The target is a nucleotidyltransferase domain-containing protein from Phaeodactylibacter sp.

Target sequence: MTNRIESNPYLSTAQMSQIRTLCTQYRVASLHLFGSAVTGHFREDSDVDLLVRFQEMDILEYADNFFDFLDELRKVAKREVDLVIEKDLSNPLLIEEINANKALIYEQEDSKVVA

Starting nanobody, numbered sequentially along the chain: DVQLQASGGGSVQAGGSLRLSCVASQNISSSPLMGWYRQVPGSQRERVALILGDESYYAGSVEGRFTISRDNAKNSIYLQMNNLKPEDSAVYYCRAAKKRSYWGQGTQVTVSS

Folding the sequences together gives this model.
Amino acid sequence: MTNRIESNPYLSTAQMSQIRTLCTQYRVASLHLFGSAVTGHFREDSDVDLLVRFQEMDILEYADNFFDFLDELRKVAKREVDLVIEKDLSNPLLIEEINANKALIYEQEDSKVVA
Amino acid sequence: DVQLQASGGGSVQAGGSLRLSCVASQNISSSPLMGWYRQVPGSQRERVALILGDESYYAGSVEGRFTISRDNAKNSIYLQMNNLKPEDSAVYYCRAAKKRSYWGQGTQVTVSS
Repeated sequence: MTNRIESNPYLSTAQMSQIRTLCTQYRVASLHLFGSAVTGHFREDSDVDLLVRFQEMDILEYADNFFDFLDELRKVAKREVDLVIEKDLSNPLLIEEINANKALIYEQEDSKVVA
Repeated sequence: DVQLQASGGGSVQAGGSLRLSCVASQNISSSPLMGWYRQVPGSQRERVALILGDESYYAGSVEGRFTISRDNAKNSIYLQMNNLKPEDSAVYYCRAAKKRSYWGQGTQVTVSS
């Protein structure tokens, strides 16, 4: 059992399920919700703040997946999305705040099969 | 909403050069990902060049001949295309990410042998 969230006031159970399907489709390794959607300061006009880590892939494919995942997330969430790449975080205060207040949406299971 | 305006296309003989420009209607200095794609009729758009963070990446078919760059003060990205070949003929589209992905309207490049 993963400790992932199933819904909140900003993203319904159906939206969460759709987002997880997108994560599989675009080869996401992990996705977390953070910011106002987790801290309880959410407003009707708030963006959805998401922290993403992609699986390893060719850099050109990575770019296509980022573009398309962002666009599909916005359609599912029906609001603007601030999609932050985990490896691009460099501000230590922001990193600490995000890590303290993030909620898991999706995490791929580790592969146990080696060819 | 961000609007992207691509320009600089035209006709050139093989071996020639063109410089494409893409001007954004809003500040894109914080955009994590920008690039150029191209499309010939009947085919899907293909990646040509990308800026991801501070680094630039190219399709193998254009590497060494094309250079992508950005000028944040002018809200613009550019594609310098050198040593053009007939197979480079296509409509070229710029693309940028902000709160969503945006496409420019495209600019035609025609390279004659």

All structures and binding effects described here are computed predictions and would need experiments to confirm them.

Round 1 changes Y to V at position 57 of the binder, in CDR2, where the tyrosine rests against target I59. The variant ranks about level with the starting design, which stays in place. Valine reaches both I59 and L60 on the target helix, so a small branched side chain appears to serve this hydrophobic patch about as well as an aromatic ring.

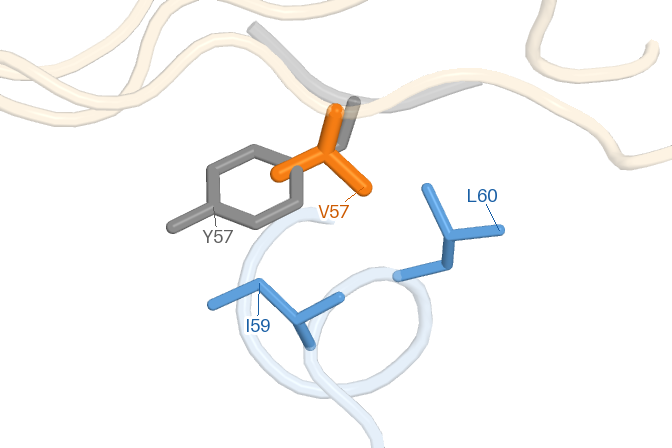
Y to V at position 57 beside target I59 and L60, with the old side chain in gray, the new one in orange and target residues in blue. In every panel, a dashed line is a polar contact in that particular model; the text counts only contacts that most of the models share.

Round 2 combines D to G at position 54 in CDR2 with K to Y at position 98 in CDR3. D54 has no steady contact with the target, and K98 only grazes target L70. The pair ranks higher and is carried forward. Neither new residue makes a steady contact, and binder R95 loses a salt bridge to target D68, so the contacts do not explain the gain. Removing an aspartate from a binder that faces an acidic surface may help, but the two changes are not separated.

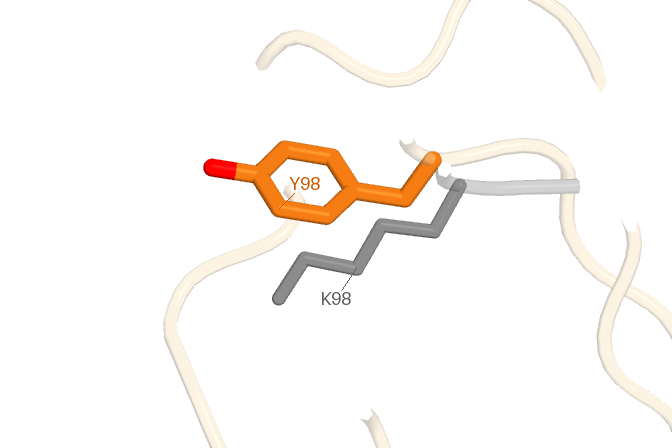
K to Y at position 98, with no target residue close enough to be drawn.

In round 3, the changes are P to G at position 32 and R to K at position 100. P32, in CDR1, lies against target F66, while R100, in CDR3, touches target R74 despite their shared positive charge. This variant ranks far lower than the best design so far. K100 reproduces the arginine's contacts, whereas G32 loses F66. The proline is therefore the likelier loss, since its ring both covers a hydrophobic residue and stiffens the loop.

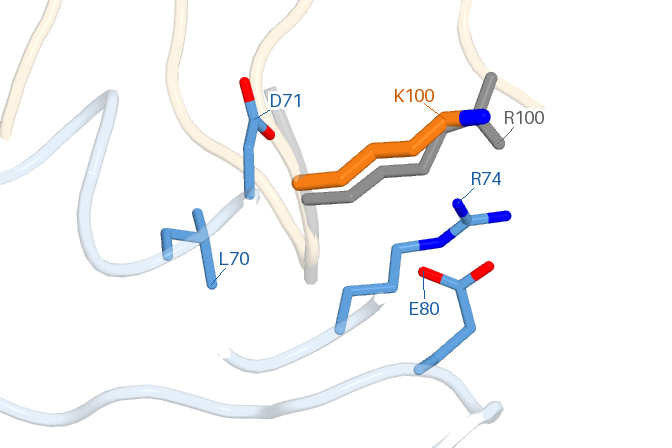
R to K at position 100, near target L70, D71, R74 and E80.

Round 4 makes two CDR3 changes, R to Y at position 100 and S to M at position 101. R100 sits against target R74, and S101 forms a backbone hydrogen bond with target D71. The result ranks far lower, and the binder can no longer be placed reliably on the target. There are thus no new contacts to interpret, though two bulky side chains may crowd the loop's approach to D71.

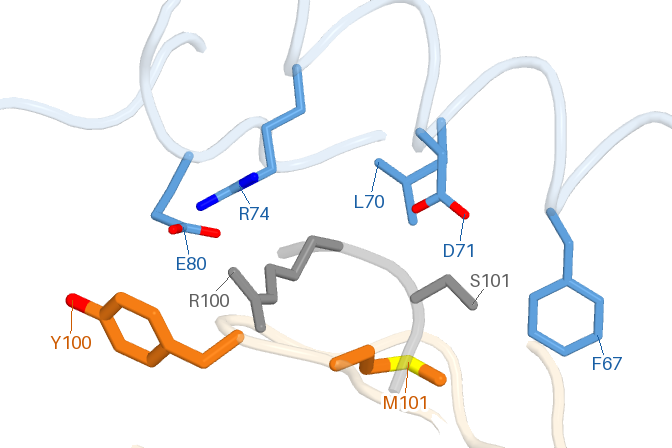
R to Y at position 100 and S to M at position 101, laid onto the earlier pose near target F67, L70, D71, R74 and E80.

Round 5 pairs M to V at position 34 with R to G at position 100. M34, in CDR1, has no steady target contact, and R100 leans on target R74. The ranking is essentially unchanged, and neither change is kept. V34 also stays clear of the target, G100 only brushes L70, D71 and R74, and binder D1 gains a salt bridge to R74. Lost packing and relief from charge repulsion may roughly cancel.

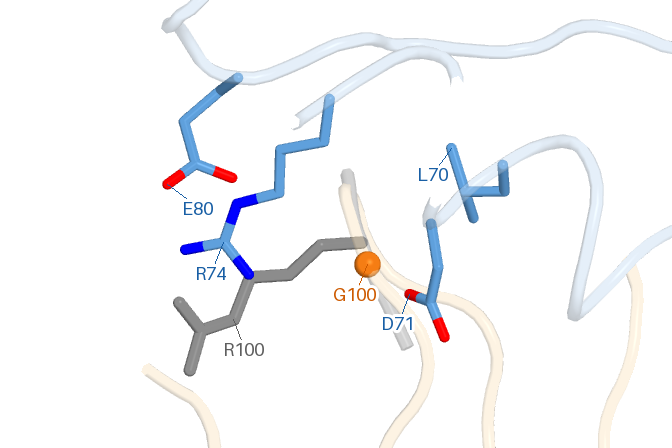
R to G at position 100, near target L70, D71, R74 and E80.

Round 6 tries Y to V at position 57 again, now alongside the changes from round 2, with the tyrosine still touching target I59. It ranks about the same as the best design so far and is set aside. Valine again contacts I59 and L60, but the added neighbor brings no evident advantage.

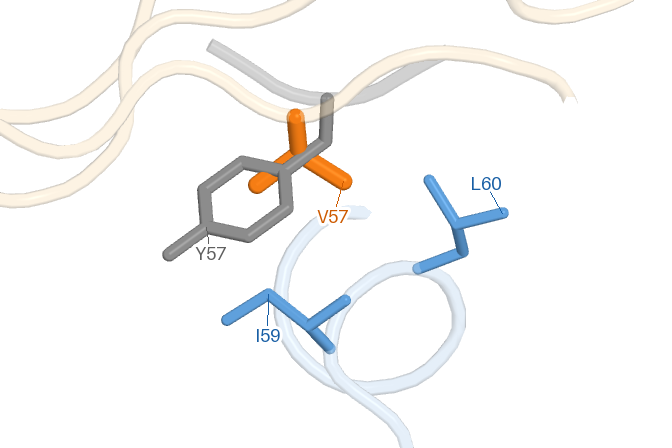
Y to V at position 57, beside target I59 and L60.

Round 7 brings L to V at position 52 and R to E at position 100. L52, in CDR2, nestles against target I59 and Y62, and R100 lies next to target R74. Together the changes rank lower. V52 keeps both partners, though a shorter side chain may fill the space less well. E100 forms a salt bridge with R74 but also comes close to target E80, so the charge reversal may simply trade one repulsion for another. Either change could account for the decline.

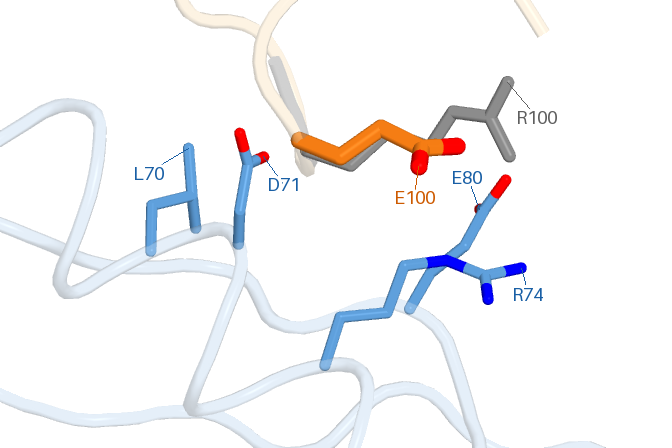
R to E at position 100, near target L70, D71, R74 and E80.

Round 8 tests R to G at position 100 alone, removing the side chain that contacts target R74. The variant ranks on a par with the best design so far, which stands. Glycine makes only glancing contact with L70 and R74, implying that the arginine adds little net predicted binding. This supports the view that P32 was the more important loss in round 3.

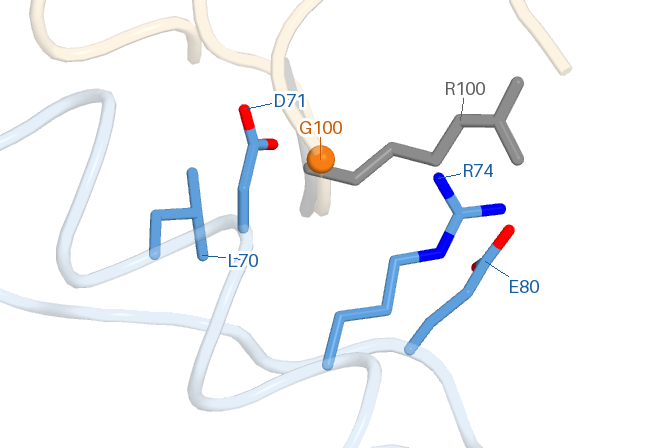
R to G at position 100, with target L70, D71, R74 and E80 drawn.

Round 9 alters CDR2 with L to Y at position 50 and Y to L at position 57. L50 touches target A63, and Y57 touches target I59. The ranking holds about steady, and the pair is not adopted. Y50 covers L60 as well as A63, L57 retains I59, and binder R95 regains its salt bridge to target D68. This stretch of helix seems to accept either aromatic or aliphatic partners.

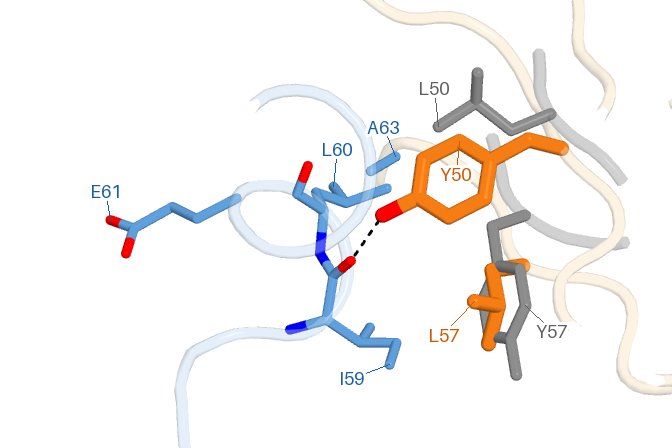
L to Y at position 50 and Y to L at position 57, beside target I59, L60, E61 and A63.

Round 10 makes a single change, G to S at position 53, where the CDR2 glycine is only just in contact with target D88. The serine variant ranks higher and becomes the best design so far. S53 forms a hydrogen bond with D88. A small hydroxyl group suits a nearby carboxylate because it can donate a hydrogen bond while adding little bulk, and this probably explains the gain.

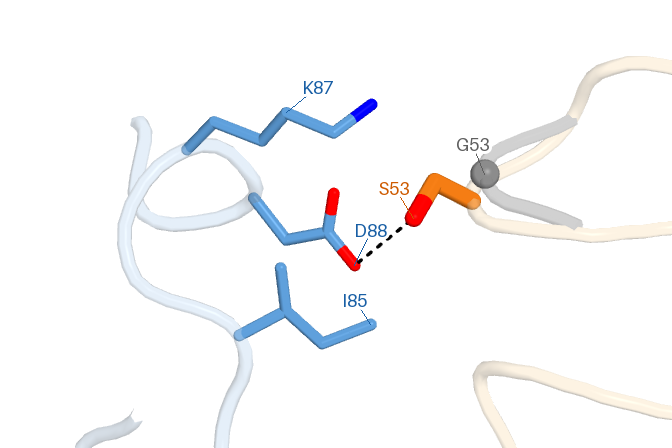
G to S at position 53, near target I85, K87 and D88.

Round 11 introduces L to I at position 33 and R to G at position 95. L33, in CDR1, sits against target A63, F66 and F67. R95, in CDR3, lies along F67 and here forms a salt bridge with target D68. The variant ranks far lower, and its pose shifts. I33 keeps all three neighbors, but G95 hardly reaches F67, and the contacts of binder P32 with F66 and binder L52 with Y62 disappear. New contacts elsewhere, including a backbone hydrogen bond from binder K99 to target L83, do not compensate. Losing the arginine is a plausible cause, although isoleucine's different branching could also disturb the fit.

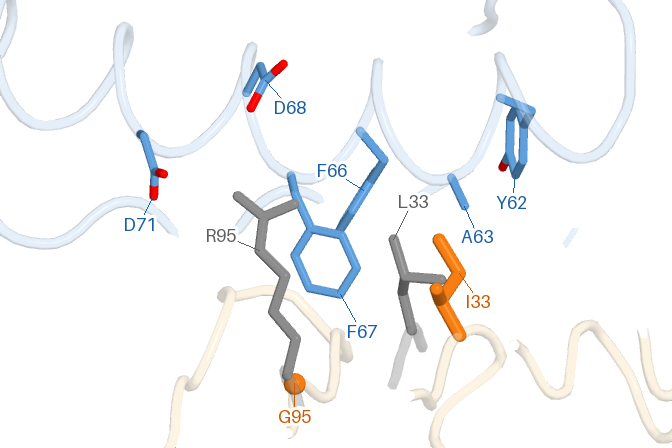
L to I at position 33 and R to G at position 95, among target Y62, A63, F66, F67, D68 and D71.

In round 12, L to S at position 50 accompanies R to L at position 100. L50 contacts target L60 in the current model, and R100 contacts target R74. This combination ranks far lower and yields no dependable binding arrangement. Since position 100 tolerates losing its side chain, suspicion falls on the small polar serine, which would leave L60 poorly covered. A poor fit for leucine at position 100 remains possible.

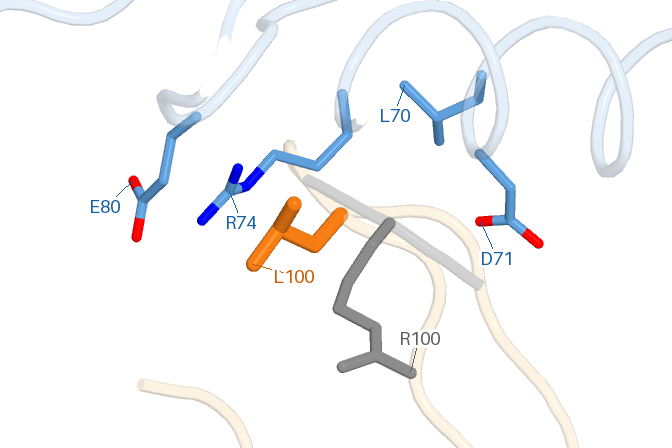
R to L at position 100, near target L70, D71, R74 and E80.

Round 13 changes S to F at position 53 and R to D at position 100. S53 supplies the hydrogen bond to target D88, and R100 rests on target R74. The design ranks far lower. F53 touches Y62, I85, K87 and D88, but its ring cannot replace the hydrogen bond. D100 forms a salt bridge with R74 while approaching the like-charged D71. Binder R95 gains a salt bridge to D71, and binder S101 loses contact with F67. Both changes may contribute, as one sets a nonpolar ring against a carboxylate and the other adds an acid to an acidic region.

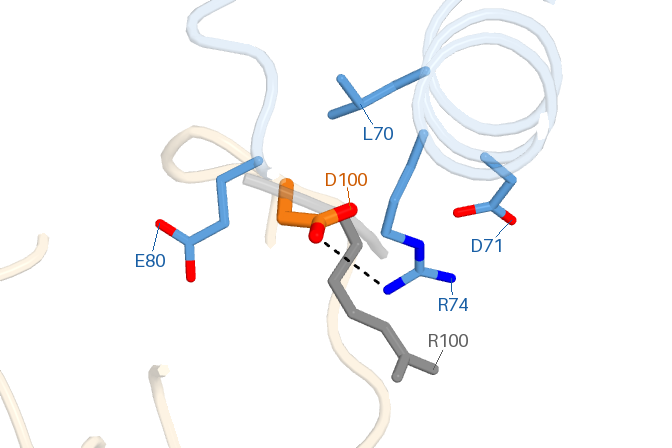
R to D at position 100, near target L70, D71, R74 and E80.

Round 14 combines S to N at position 53 with K to E at position 99. S53 bonds to target D88, while K99, in CDR3, forms salt bridges with target D47 and D82 and touches E80. The variant ranks lower and settles in a shifted pose. N53 has no steady contact, and E99 only skims R74. Binder P32 moves from F66 to D88, and binder A97 loses F67, although binder R47 and Y57 gain contacts with L60. Repulsion between E99 and the acidic cluster may drive the shift, with the lost D88 bond adding to the cost.

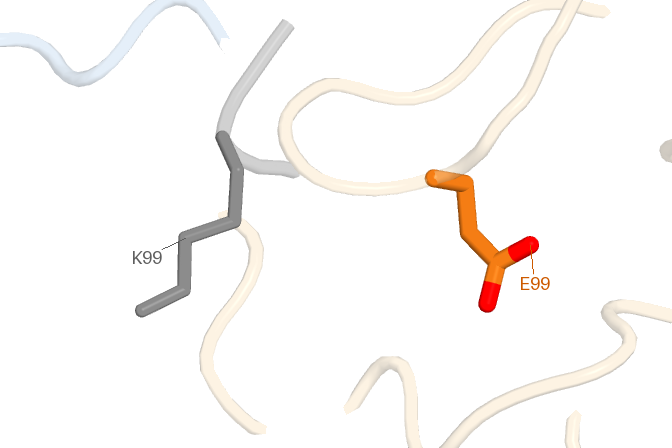
K to E at position 99, with the old binder laid onto the new pose and no target residue close enough to be drawn.

Round 15 makes the changes R to S at position 100 and S to L at position 101. R100 touches target R74, and S101 lies against target F67 while hydrogen bonding to D71 through both backbone and side chain. The pair ranks far lower, with the binder's placement left uncertain. As in round 4, a larger hydrophobic residue has replaced S101, suggesting that this site needs something small and polar, although position 100 changes in both cases.

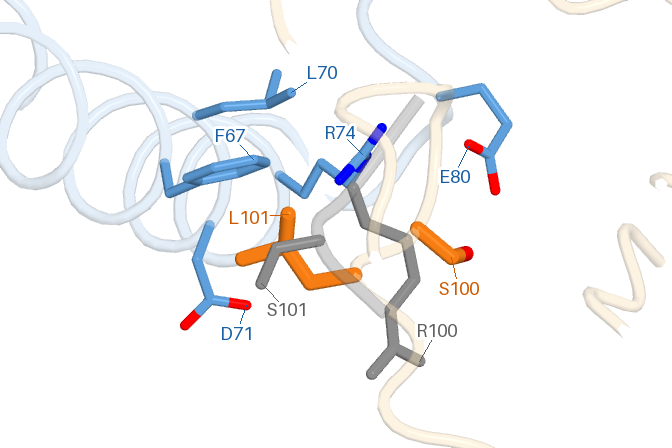
R to S at position 100 and S to L at position 101, near target F67, L70, D71, R74 and E80.

Round 16 applies L to S at position 33 and L to R at position 50. L33 contacts target A63, F66 and F67, and L50 contacts target L60. Without these leucines the design ranks far lower, and no trustworthy pose emerges. Both changes present polar groups to the hydrophobic face of the helix, which probably undermines the center of the interface, though their shares are unknown.

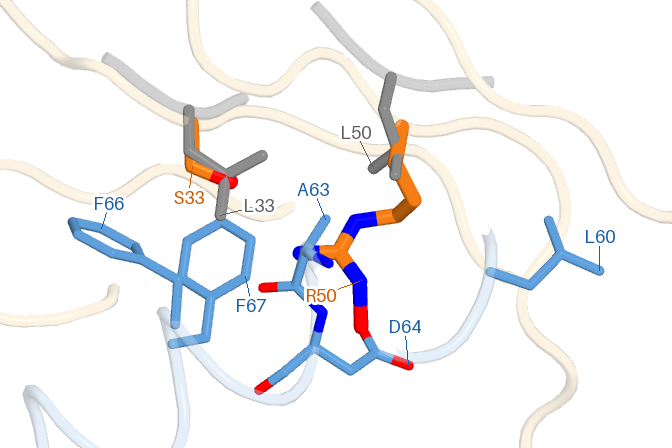
L to S at position 33 and L to R at position 50, near target L60, A63, D64, F66 and F67.

Round 17 joins M to V at position 34 with Y to V at position 57. M34 makes no steady target contact, and Y57 touches target I59. The combination ranks higher, and both changes are carried forward. V57 contacts I59 and L60, while V34 remains out of contact. Each appeared earlier in variants that ranked level, so the contacts alone do not explain the gain. It may depend on the two acting together or on the presence of S53.

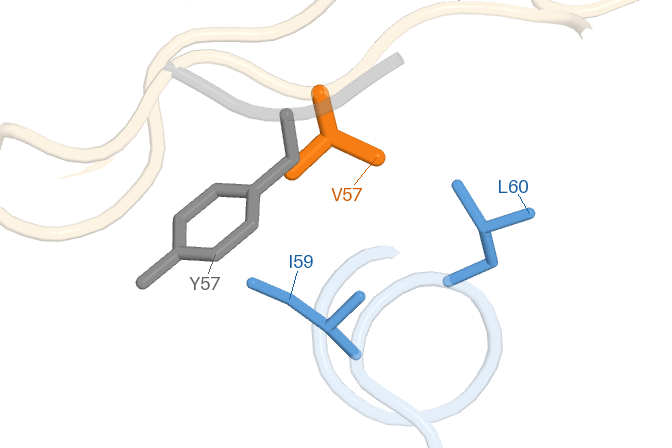
Y to V at position 57, with target I59 and L60 drawn.

Round 18 pairs S to L at position 53 with R to G at position 95. S53 hydrogen bonds to target D88, and R95 lies against target F67. The variant ranks far lower, and its position on the target cannot be predicted reliably. Leucine cannot donate the serine's hydrogen bond, and glycine cannot cover F67, so weakening two separate anchors is a likely reason.

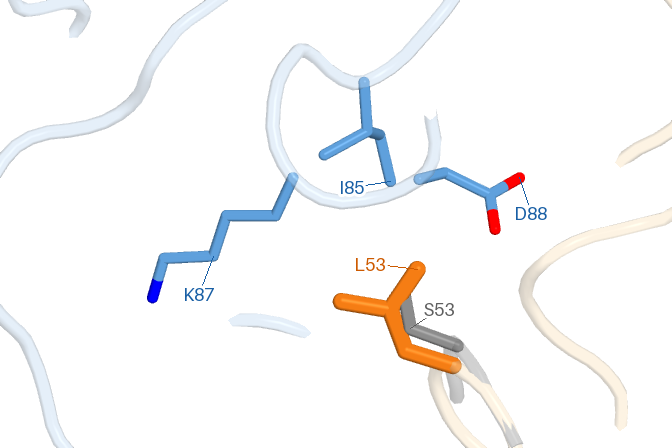
S to L at position 53, near target I85, K87 and D88.

Round 19 changes K to S at position 99 and Y to F at position 102, both in CDR3. K99 touches target D47 and E80 and forms a salt bridge with D47, while Y102 lightly brushes E80. The variant ranks lower and is not kept. S99 touches E80 and hydrogen bonds to it but no longer reaches D47, and F102 has no steady contact. Binder R47 gains contact with target D64, and binder R95 a salt bridge to D71. The lost lysine charge is the likelier cause, consistent with round 14, though neither round isolates it.

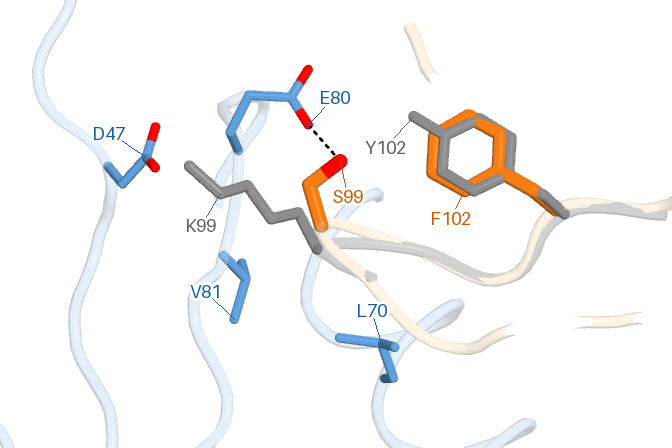
K to S at position 99 and Y to F at position 102, near target D47, L70, E80 and V81.

The best design overall comes from round 17. It ranks far higher than the starting nanobody, and its interface is predicted with confidence. It carries M to V at position 34, G to S at position 53, D to G at position 54, Y to V at position 57 and K to Y at position 98.

Final sequence: DVQLQASGGGSVQAGGSLRLSCVASQNISSSPLVGWYRQVPGSQRERVALILSGESVYAGSVEGRFTISRDNAKNSIYLQMNNLKPEDSAVYYCRAAYKRSYWGQGTQVTVSS

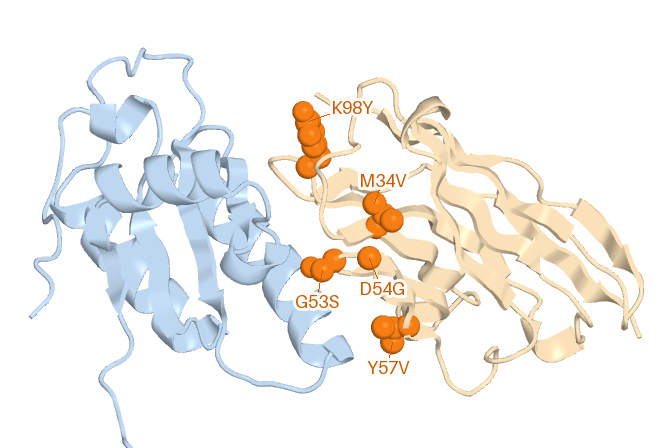
The final complex, with the target in pale blue, the binder in pale orange and the side chains that differ from the start as orange spheres.

For this target, the predictions favor a binder that covers the hydrophobic helical face formed by I59, L60, Y62, A63, F66 and F67. Binder P32, L33 and A97 meet the two phenylalanines, with the long side chain of R95 also lying on F67, while L52 and V57 cover the end around I59. Positions 50 and 57 accept aliphatic or aromatic residues.

Around that face, the predictions favor positive charges and small hydrogen-bond donors opposite the target's acids. Binder R47 pairs with target D64, K99 with D47, S101 with D71 and S53 with D88, the last being the only gain traced to a single change. Position 100 can do without its side chain, and variants offering an acid there to pair with target R74 rank lower, perhaps because D71 and E80 lie close by.

The features to avoid, each inferred from paired changes, are glycine at position 32 or 95, polar residues at 33 or 50, bulky hydrophobic residues at 53 or 101, and loss of the positive charge at 99.